The target is pterin-4-alpha-carbinolamine dehydratase from Chromatiaceae.

Target sequence: MSVPISEADVSGTAAGYPWRRRERPLRLERKLVFADYELLREFLQRAGDLSEETGIYPNLSFGRTYVNLTLFADEQSGELTAESERFALRIDNLVEPPEEPMP

Starting nanobody, numbered sequentially along the chain, as is the target: QVQLQESGGGLVQAGGSLRLSCAASGSIFSTSTMGWYRQAPGKQRELVAHSEPGGSTGYADSVKGRFTISRDNAKNTVYLQMNSLKPEDTAVYYCNAFRWTRGRGLSDYWGQGTQVTVSS

Here is the predicted structure of the unmutated complex.
């Protein structure tokens, strides 16, 4: 389990846990910042492919270099579904540097 | 089906003006980020201006103060007013409609382009 990084620990380059849990309504939020619009568009293409594969479609707003994603809790249960949490992890893999390969 | 049709390109002397239009078919115009891009021979495509559905606009530094993007939702048309044109503005200009919707994902549509040539 990742430990959140406070704002004092991050000066605008590296971040800790990338998704913020919010209440009322329960949701996960992530903001992504890209060096340029071409990178942003490439990300949205990959996120779109992932949504088609999984059936999970986040709420999403974007500008020239930023994307805001929101994954809401299931309306019936009031809880974040395992599918939504796995989707969030797969989004992280799209934007994070590759980790050391597993043997 | 969404189709984007650019018009208004042509040959103009430096210092002159042109107005580009892009008419969009279909129902997506009012909810899309509309953009103008350009590509000069041998160069990569670059964003010139964009207009978000909420009214925000943005411009490349090279055209700021000279170009103005506007939209007419009733006509499903976005415009690029280009003033004080310079030879370096010579390029094919493309219209783009770009949006994300819950349940459908990404939609990204491009026109065929219109040539703008600025002579000195």
């Amino acid at each position: 389990m990742s430990v959140p990084i406070s704002e004092a620990d991050v000066s605008g380059t590296a971040a800790g846990y990338p998704w913020r849990r919010r209440e009322r309504p329960l949701r996960l939020e992530r903001k992504l910042v890209f060096a340029d619009y071409e990178l942003l568009r490439e990300f949205l293409q990959r996120a779109g492919d992932l949504s088609e594969e999984t059936g999970i479609y986040p709420n999403l707003s974007f500008g020239r270099t930023y994307v805001n994603l929101t994954l809401f809790a299931d309306e019936q249960s009031g809880e974040l579904t395992a599918e939504s949490e796995r989707f969030a992890l797969r989004i992280d893999n799209l934007v994070e540097p590759p980790e050391e390969p597993m043997p | 089906q969404v189709q984007l049709q650019e018009s208004g390109g042509g040959l103009v002397q430096a210092g002159g003006s042109l107005r580009l239009s892009c008419a969009a078919s279909g129902s997506i115009f009012s909810t899309s980020t509309m953009g103008w891009y350009r590509q000069a021979p041998g160069k990569q495509r670059e964003l010139v201006a964009h207009s978000e559905p909420g009214g925000s606009t943005g411009y490349a530094d090279s055209v700021k103060g000279r170009f103005t993007i506007s939209r007419d939702n009733a006509k499903n048309t976005v415009y690029l007013q280009m003033n004080s044109l310079k030879p370096e503005d010579t390029a094919v200009y493309y219209c783009n409609a770009f949006r994300w919707t819950r349940g459908r994902g990404l939609s990204d549509y491009w026109g065929q382009g219109t040539q703008v040539t600025v002579s000195s």

All structures here are computed, and every effect on binding is a prediction model's judgment of the interface rather than a measurement.

The first trial changes F to R at position 98, in the nanobody's CDR3. Predicted affinity falls. The original F98 rests against the target's R41, L44 and F62, and with arginine there the model cannot place the binder with confidence. A likely reason is that the mutation removes a ring from a greasy patch and brings a positive charge next to that of R41. The starting design remains the running best.

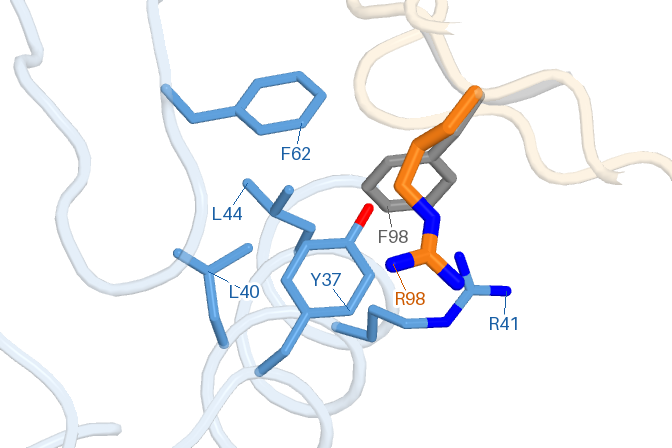
F to R at position 98, laid onto the earlier design's pose near target Y37, R41, L44 and F62, with the old side chain in gray, the new one in orange and target residues in blue. Here and below, any dashes link polar atoms that lie close in one sampled model; the text follows the consensus of the predictions, so the two can differ.

Trial 2 mutates G to L at position 103, also in CDR3, and is predicted to be neutral. The glycine only grazes the target's Y57, and the leucine finds no lasting contact. A hydrophobic side chain has little to offer unless it can be buried against something, and the mutation is not kept.

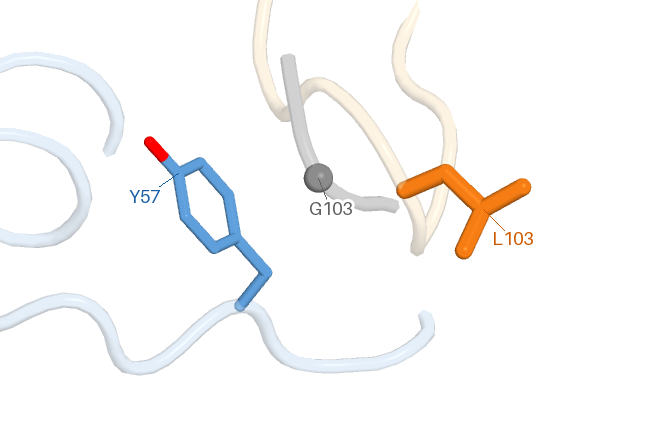
G to L at position 103, shown with target Y57.

Next comes L to I at CDR3 position 106, which underperforms in silico. L106 lies against L44 and Q45 on a target helix, while the isoleucine variant has no reliable bound arrangement. The two side chains are isomers, but isoleucine branches closer to the backbone, so shape probably matters here as well as greasiness. The leucine stays.

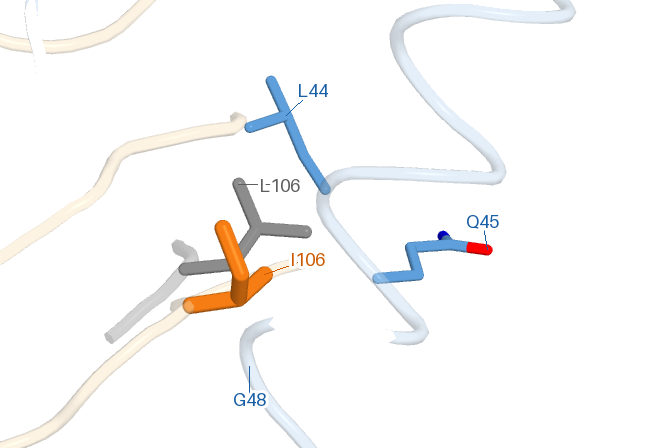
L to I at position 106, beside target L44, Q45 and G48.

Trial 4 returns to position 103 with G to Y. Computed binding is about the same, and the running best is unchanged. Like the glycine, the tyrosine just brushes the target's Y57. With leucine and tyrosine both making little difference, this position looks peripheral to the interface.

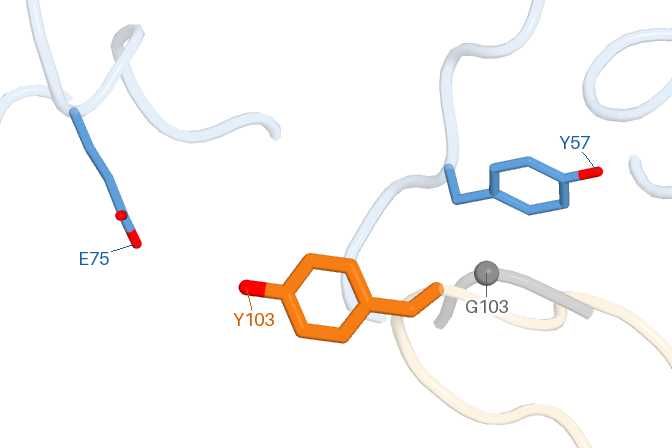
G to Y at position 103, with target Y57 and E75.

Trial 5 changes T to I at position 33, in CDR1, and predicted affinity rises. The threonine makes only faint contact with the target's F62, whereas isoleucine settles against target Y37, F62 and G63. Replacing a hydroxyl with a larger hydrocarbon group plausibly suits those aromatic neighbors, at least in this version of the binder. This design becomes the running best.

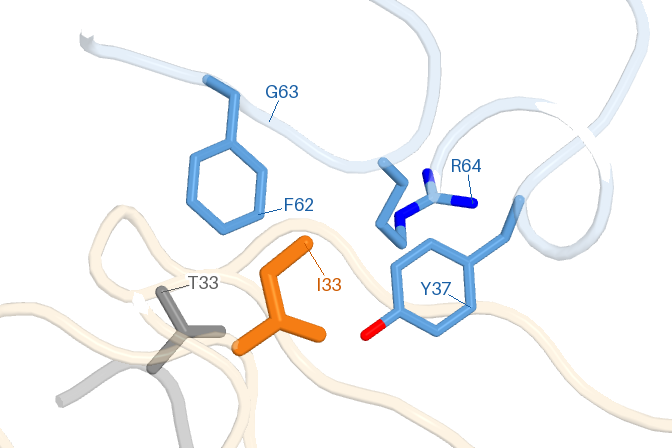
T to I at position 33, among target Y37, F62, G63 and R64.

Trial 6 makes two CDR3 mutations, R to S at position 104 and G to S at position 105. Computed binding goes down sharply. R104 had been skimming the target's E52 and Y57, and G105 skimming Y57, but the variant cannot be docked with any certainty. Such light contacts do not explain so large a loss. The loop's shape may be disturbed, since glycine allows backbone angles that serine disfavors, though neither mutation can be singled out. Both are dropped.

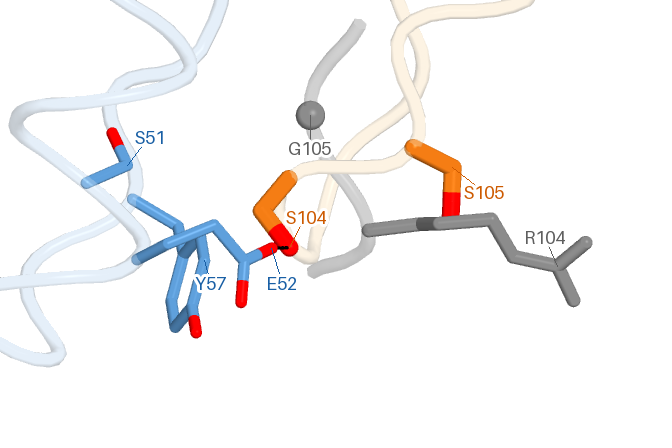
R to S at position 104 and G to S at position 105, near target S51, E52 and Y57.

Trial 7 pairs W to Y at position 100 with G to M at position 103, and it underperforms badly in silico. W100, in CDR3, spreads across the target's A47, G48, P58 and L60 and hydrogen bonds to the backbone of P58, while G103 is only a glancing neighbor of Y57. The variant yields no trustworthy complex. Position 103 has already tolerated large side chains, so the loss of tryptophan is the likelier cause, but this trial does not separate the two. Neither is kept.

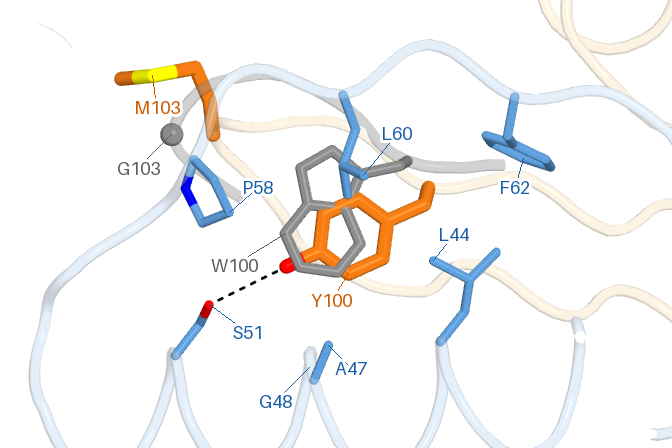
W to Y at position 100 and G to M at position 103, with target residues including A47, G48, P58 and L60.

In trial 8, G to F at position 58 in CDR2 comes with R to Y at position 104 in CDR3. The pair is predicted to be beneficial. The binder's G58 hardly reached the target's R64, and the phenylalanine now leans against it. Aromatic rings make good partners for arginine, whose flat, charged end can lie across them. At 104, the arginine's light contacts with target E52 and Y57 give way to a light contact with Y57 alone. The contacts point toward F58, although this comparison cannot divide the credit. Both mutations join the running best.

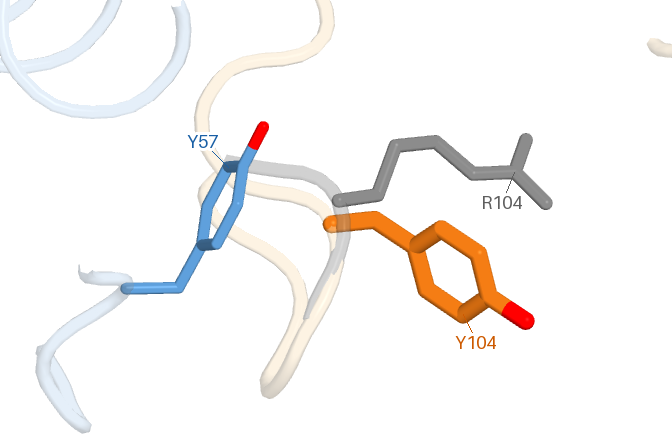
R to Y at position 104, shown with target Y57.

Trial 9 combines F to Y at position 98 with G to N at position 103. Predicted affinity falls. Y98 keeps the phenylalanine's contacts with target R41, L44 and F62, and even adds a hydrogen bond to the backbone of R41. However, the binder's D108 loses its hydrogen bond to target Q45, and N103 gives up the glycine's faint contact with Y57. The added hydroxyl may crowd a snug site, though the asparagine could also contribute. An extra hydrogen bond does not guarantee a better design, and the pair is set aside.

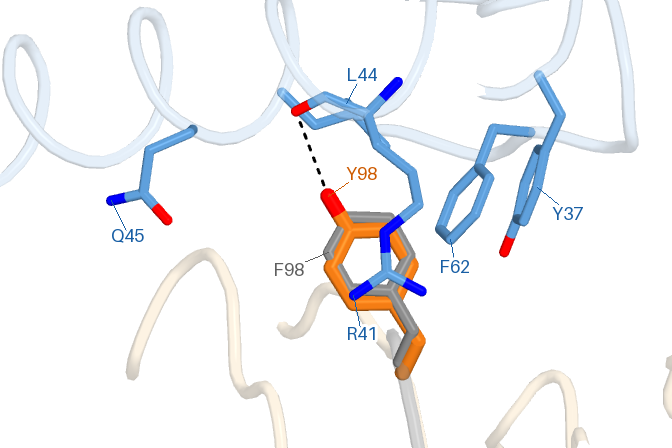
F to Y at position 98, among target Y37, R41, L44, Q45 and F62.

Trial 10 changes F back to G at position 58, and computed binding goes down. Without the ring, the close contact with target R64 fades to a graze. Because Y104 is still present, this trial isolates the phenylalanine and supports it as a contributor in its own right. F58 stays in the running best.

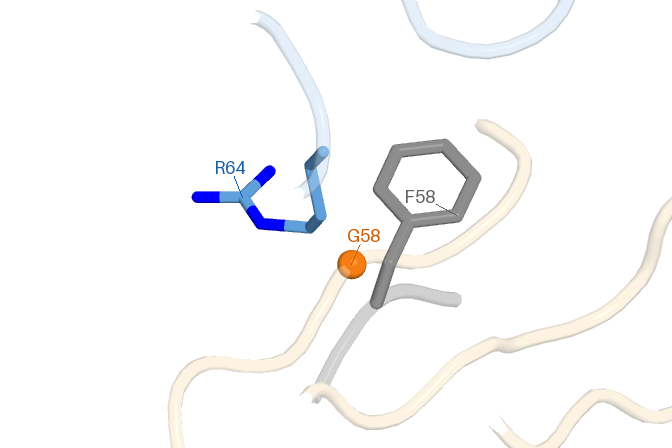
F to G at position 58, next to target R64.

Trial 11 mutates E to M at position 52 in CDR2 and N to G at position 96 in CDR3. The combination is predicted to be strongly deleterious. The binder's E52 had sat at the edge of target G63 and R64, and N96 had hydrogen bonded to target R41. With both replaced, the model finds no convincing way to seat the binder. Losing that bond, or a negative charge near R64, could each matter, and both original residues are retained.

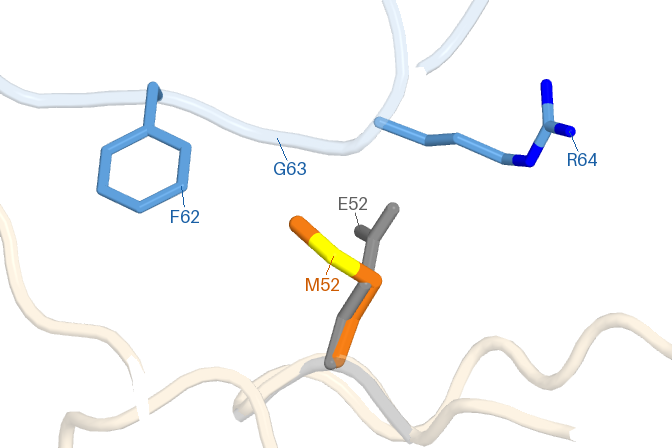
E to M at position 52, laid onto the earlier design's pose near target F62, G63 and R64.

With W to H at position 100, trial 12 sees predicted affinity fall steeply. In the running best, W100 covers target A47, G48, P58, L60 and F62 and bonds to the P58 backbone. The histidine variant's placement is uncertain. Histidine also has a ring nitrogen that can donate a hydrogen bond, but it is smaller and more polar. Together with the earlier tyrosine variant, this suggests that the site needs tryptophan's broad double ring, so W100 stays.

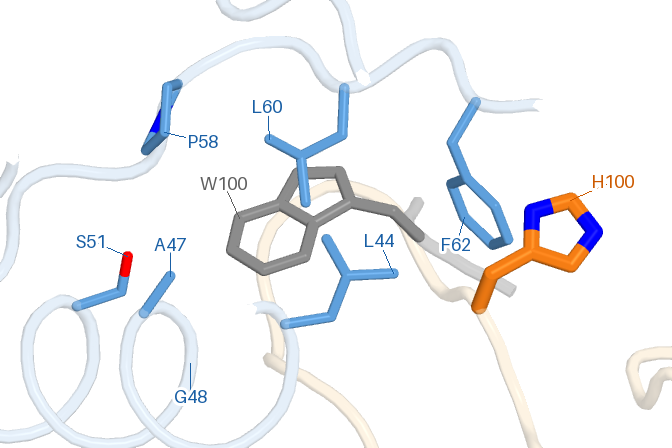
W to H at position 100, with target A47, G48, P58, L60 and F62 among the residues drawn.

Trial 13 changes R to W at position 102, in CDR3, and underperforms by a wide margin in silico. R102 now lies along the target's N59, and the tryptophan variant has no dependable fit. A flexible, charged side chain may suit this polar spot better than a rigid, bulky one, though that contact alone hardly accounts for the size of the drop. The arginine is kept.

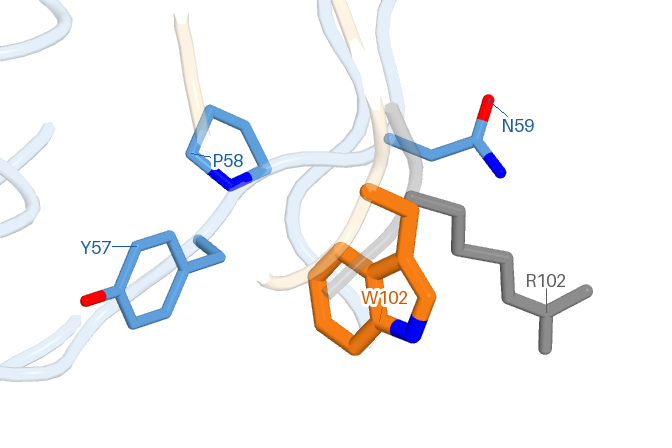
R to W at position 102, near target Y57, P58 and N59.

Trial 14 tries F to W at position 98. Computed binding drops a long way. The phenylalanine's contacts with target R41, L44 and F62 give way to a complex the model cannot resolve with confidence. Designs with arginine, tyrosine or tryptophan here have all lost ground, which fits a site with room for a plain phenyl ring and little tolerance for extra bulk or polarity. F98 remains.

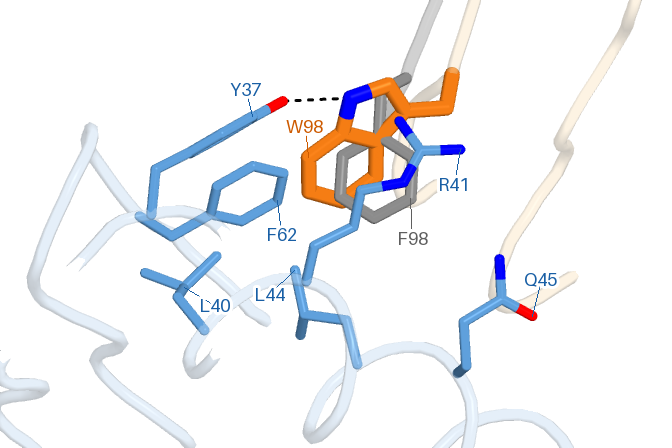
F to W at position 98, surrounded by target residues including R41, L44 and F62.

Trial 15, G to Y at position 105, is predicted to be highly deleterious. The glycine makes only passing contact with target Y57, yet replacing it leaves the binding geometry in doubt. Both variants that give this position a side chain fare very poorly, so the glycine probably provides clearance or a backbone turn that CDR3 needs. It is left in place.

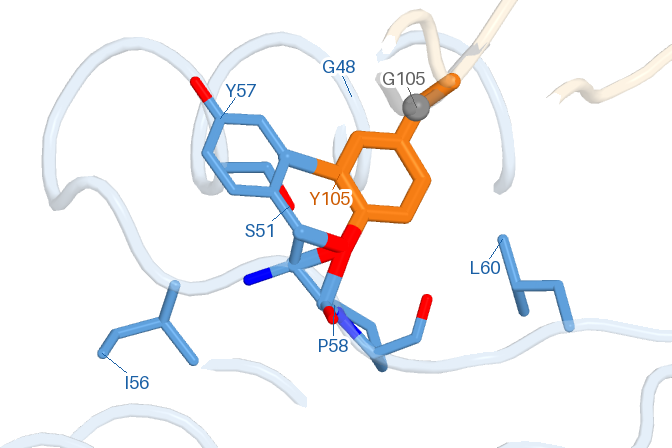
G to Y at position 105, near target G48, S51, Y57 and P58.

Trial 16 changes I back to T at position 33, and it outperforms the running best in silico. The isoleucine's close contacts with target Y37 and F62 become faint with threonine, and the binder's W100 loses its contact with F62. Those losses do not explain the gain. Isoleucine was favored before F58 and Y104 arrived, so its value seems to depend on the rest of the binder. The threonine version is the new running best.

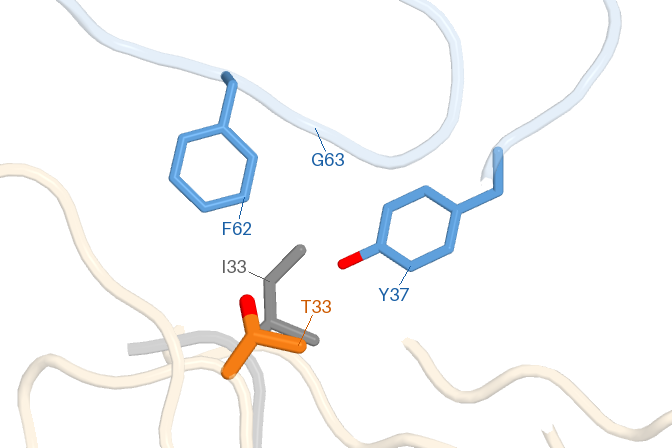
I to T at position 33, with target Y37, F62 and G63.

Trial 17 joins F to Y at position 98 with D to E at position 108, in CDR3. Predicted affinity plunges. F98 had nestled against target R41, L44 and F62, while D108 formed a salt bridge with R41 and a hydrogen bond to Q45. No well-defined complex emerges for the variant. Glutamate keeps the charge but reaches farther, which may upset the fit around R41, although the tyrosine could share the blame. Neither mutation is carried forward.

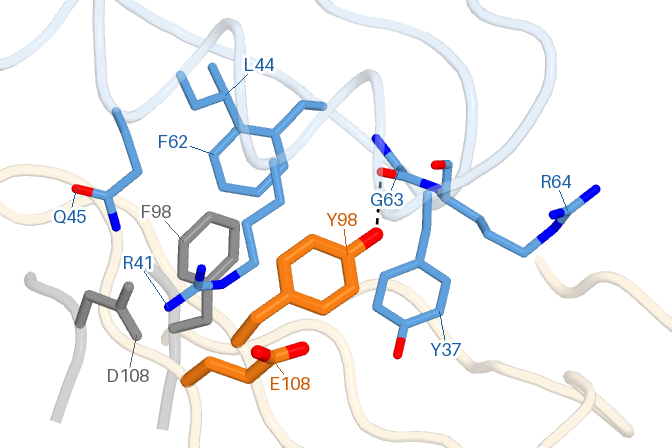
F to Y at position 98 and D to E at position 108, near target R41, L44, Q45 and F62.

The best design overall comes from trial 16. It differs from the start only by G to F at position 58 and R to Y at position 104, yet its predicted binding is far better and its interface is modelled with confidence.

Final sequence: QVQLQESGGGLVQAGGSLRLSCAASGSIFSTSTMGWYRQAPGKQRELVAHSEPGGSTFYADSVKGRFTISRDNAKNTVYLQMNSLKPEDTAVYYCNAFRWTRGYGLSDYWGQGTQVTVSS

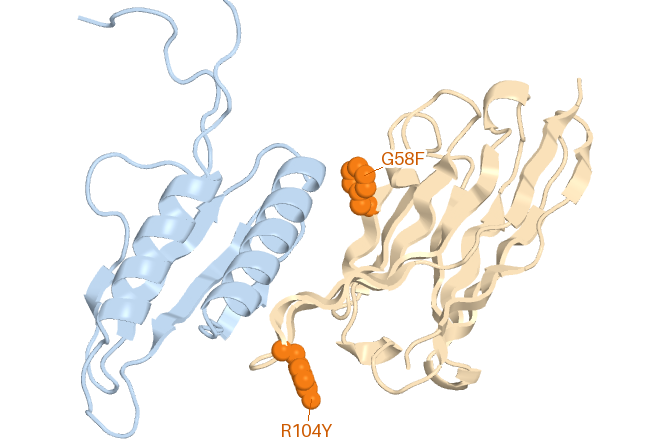
The whole final complex, with the target in pale blue, the binder in pale orange and the side chains that differ from the start as orange spheres.

The predictions favor a binder whose CDR3 fits closely against this target's helix and neighboring strand. That means phenylalanine at 98 against target R41, L44 and F62, leucine at 106 against L44 and Q45, and tryptophan at 100 over A47, G48, P58 and L60, with a hydrogen bond to the P58 backbone.

The target's arginines appear to want aromatic and polar partners. R41 takes a salt bridge from the binder's D108 and hydrogen bonds from its N96 and framework Y37. R64 takes the ring of F58, while the binder's E52 bonds to its backbone. Nearby, the binder's L47 and H50 rest against target Y37. Of these positions, only 58 was tested on its own.

The predictions also favor keeping arginine at 102 and glycine at 105. Position 103 is tolerant but offers no gain, Y104 has no separately established benefit, and threonine is preferred at 33 once F58 and Y104 are present. The changes to avoid are a side chain at 105, a bulky ring at 102, and substitutions at 98, 100 or 106, where even similar residues lower computed binding.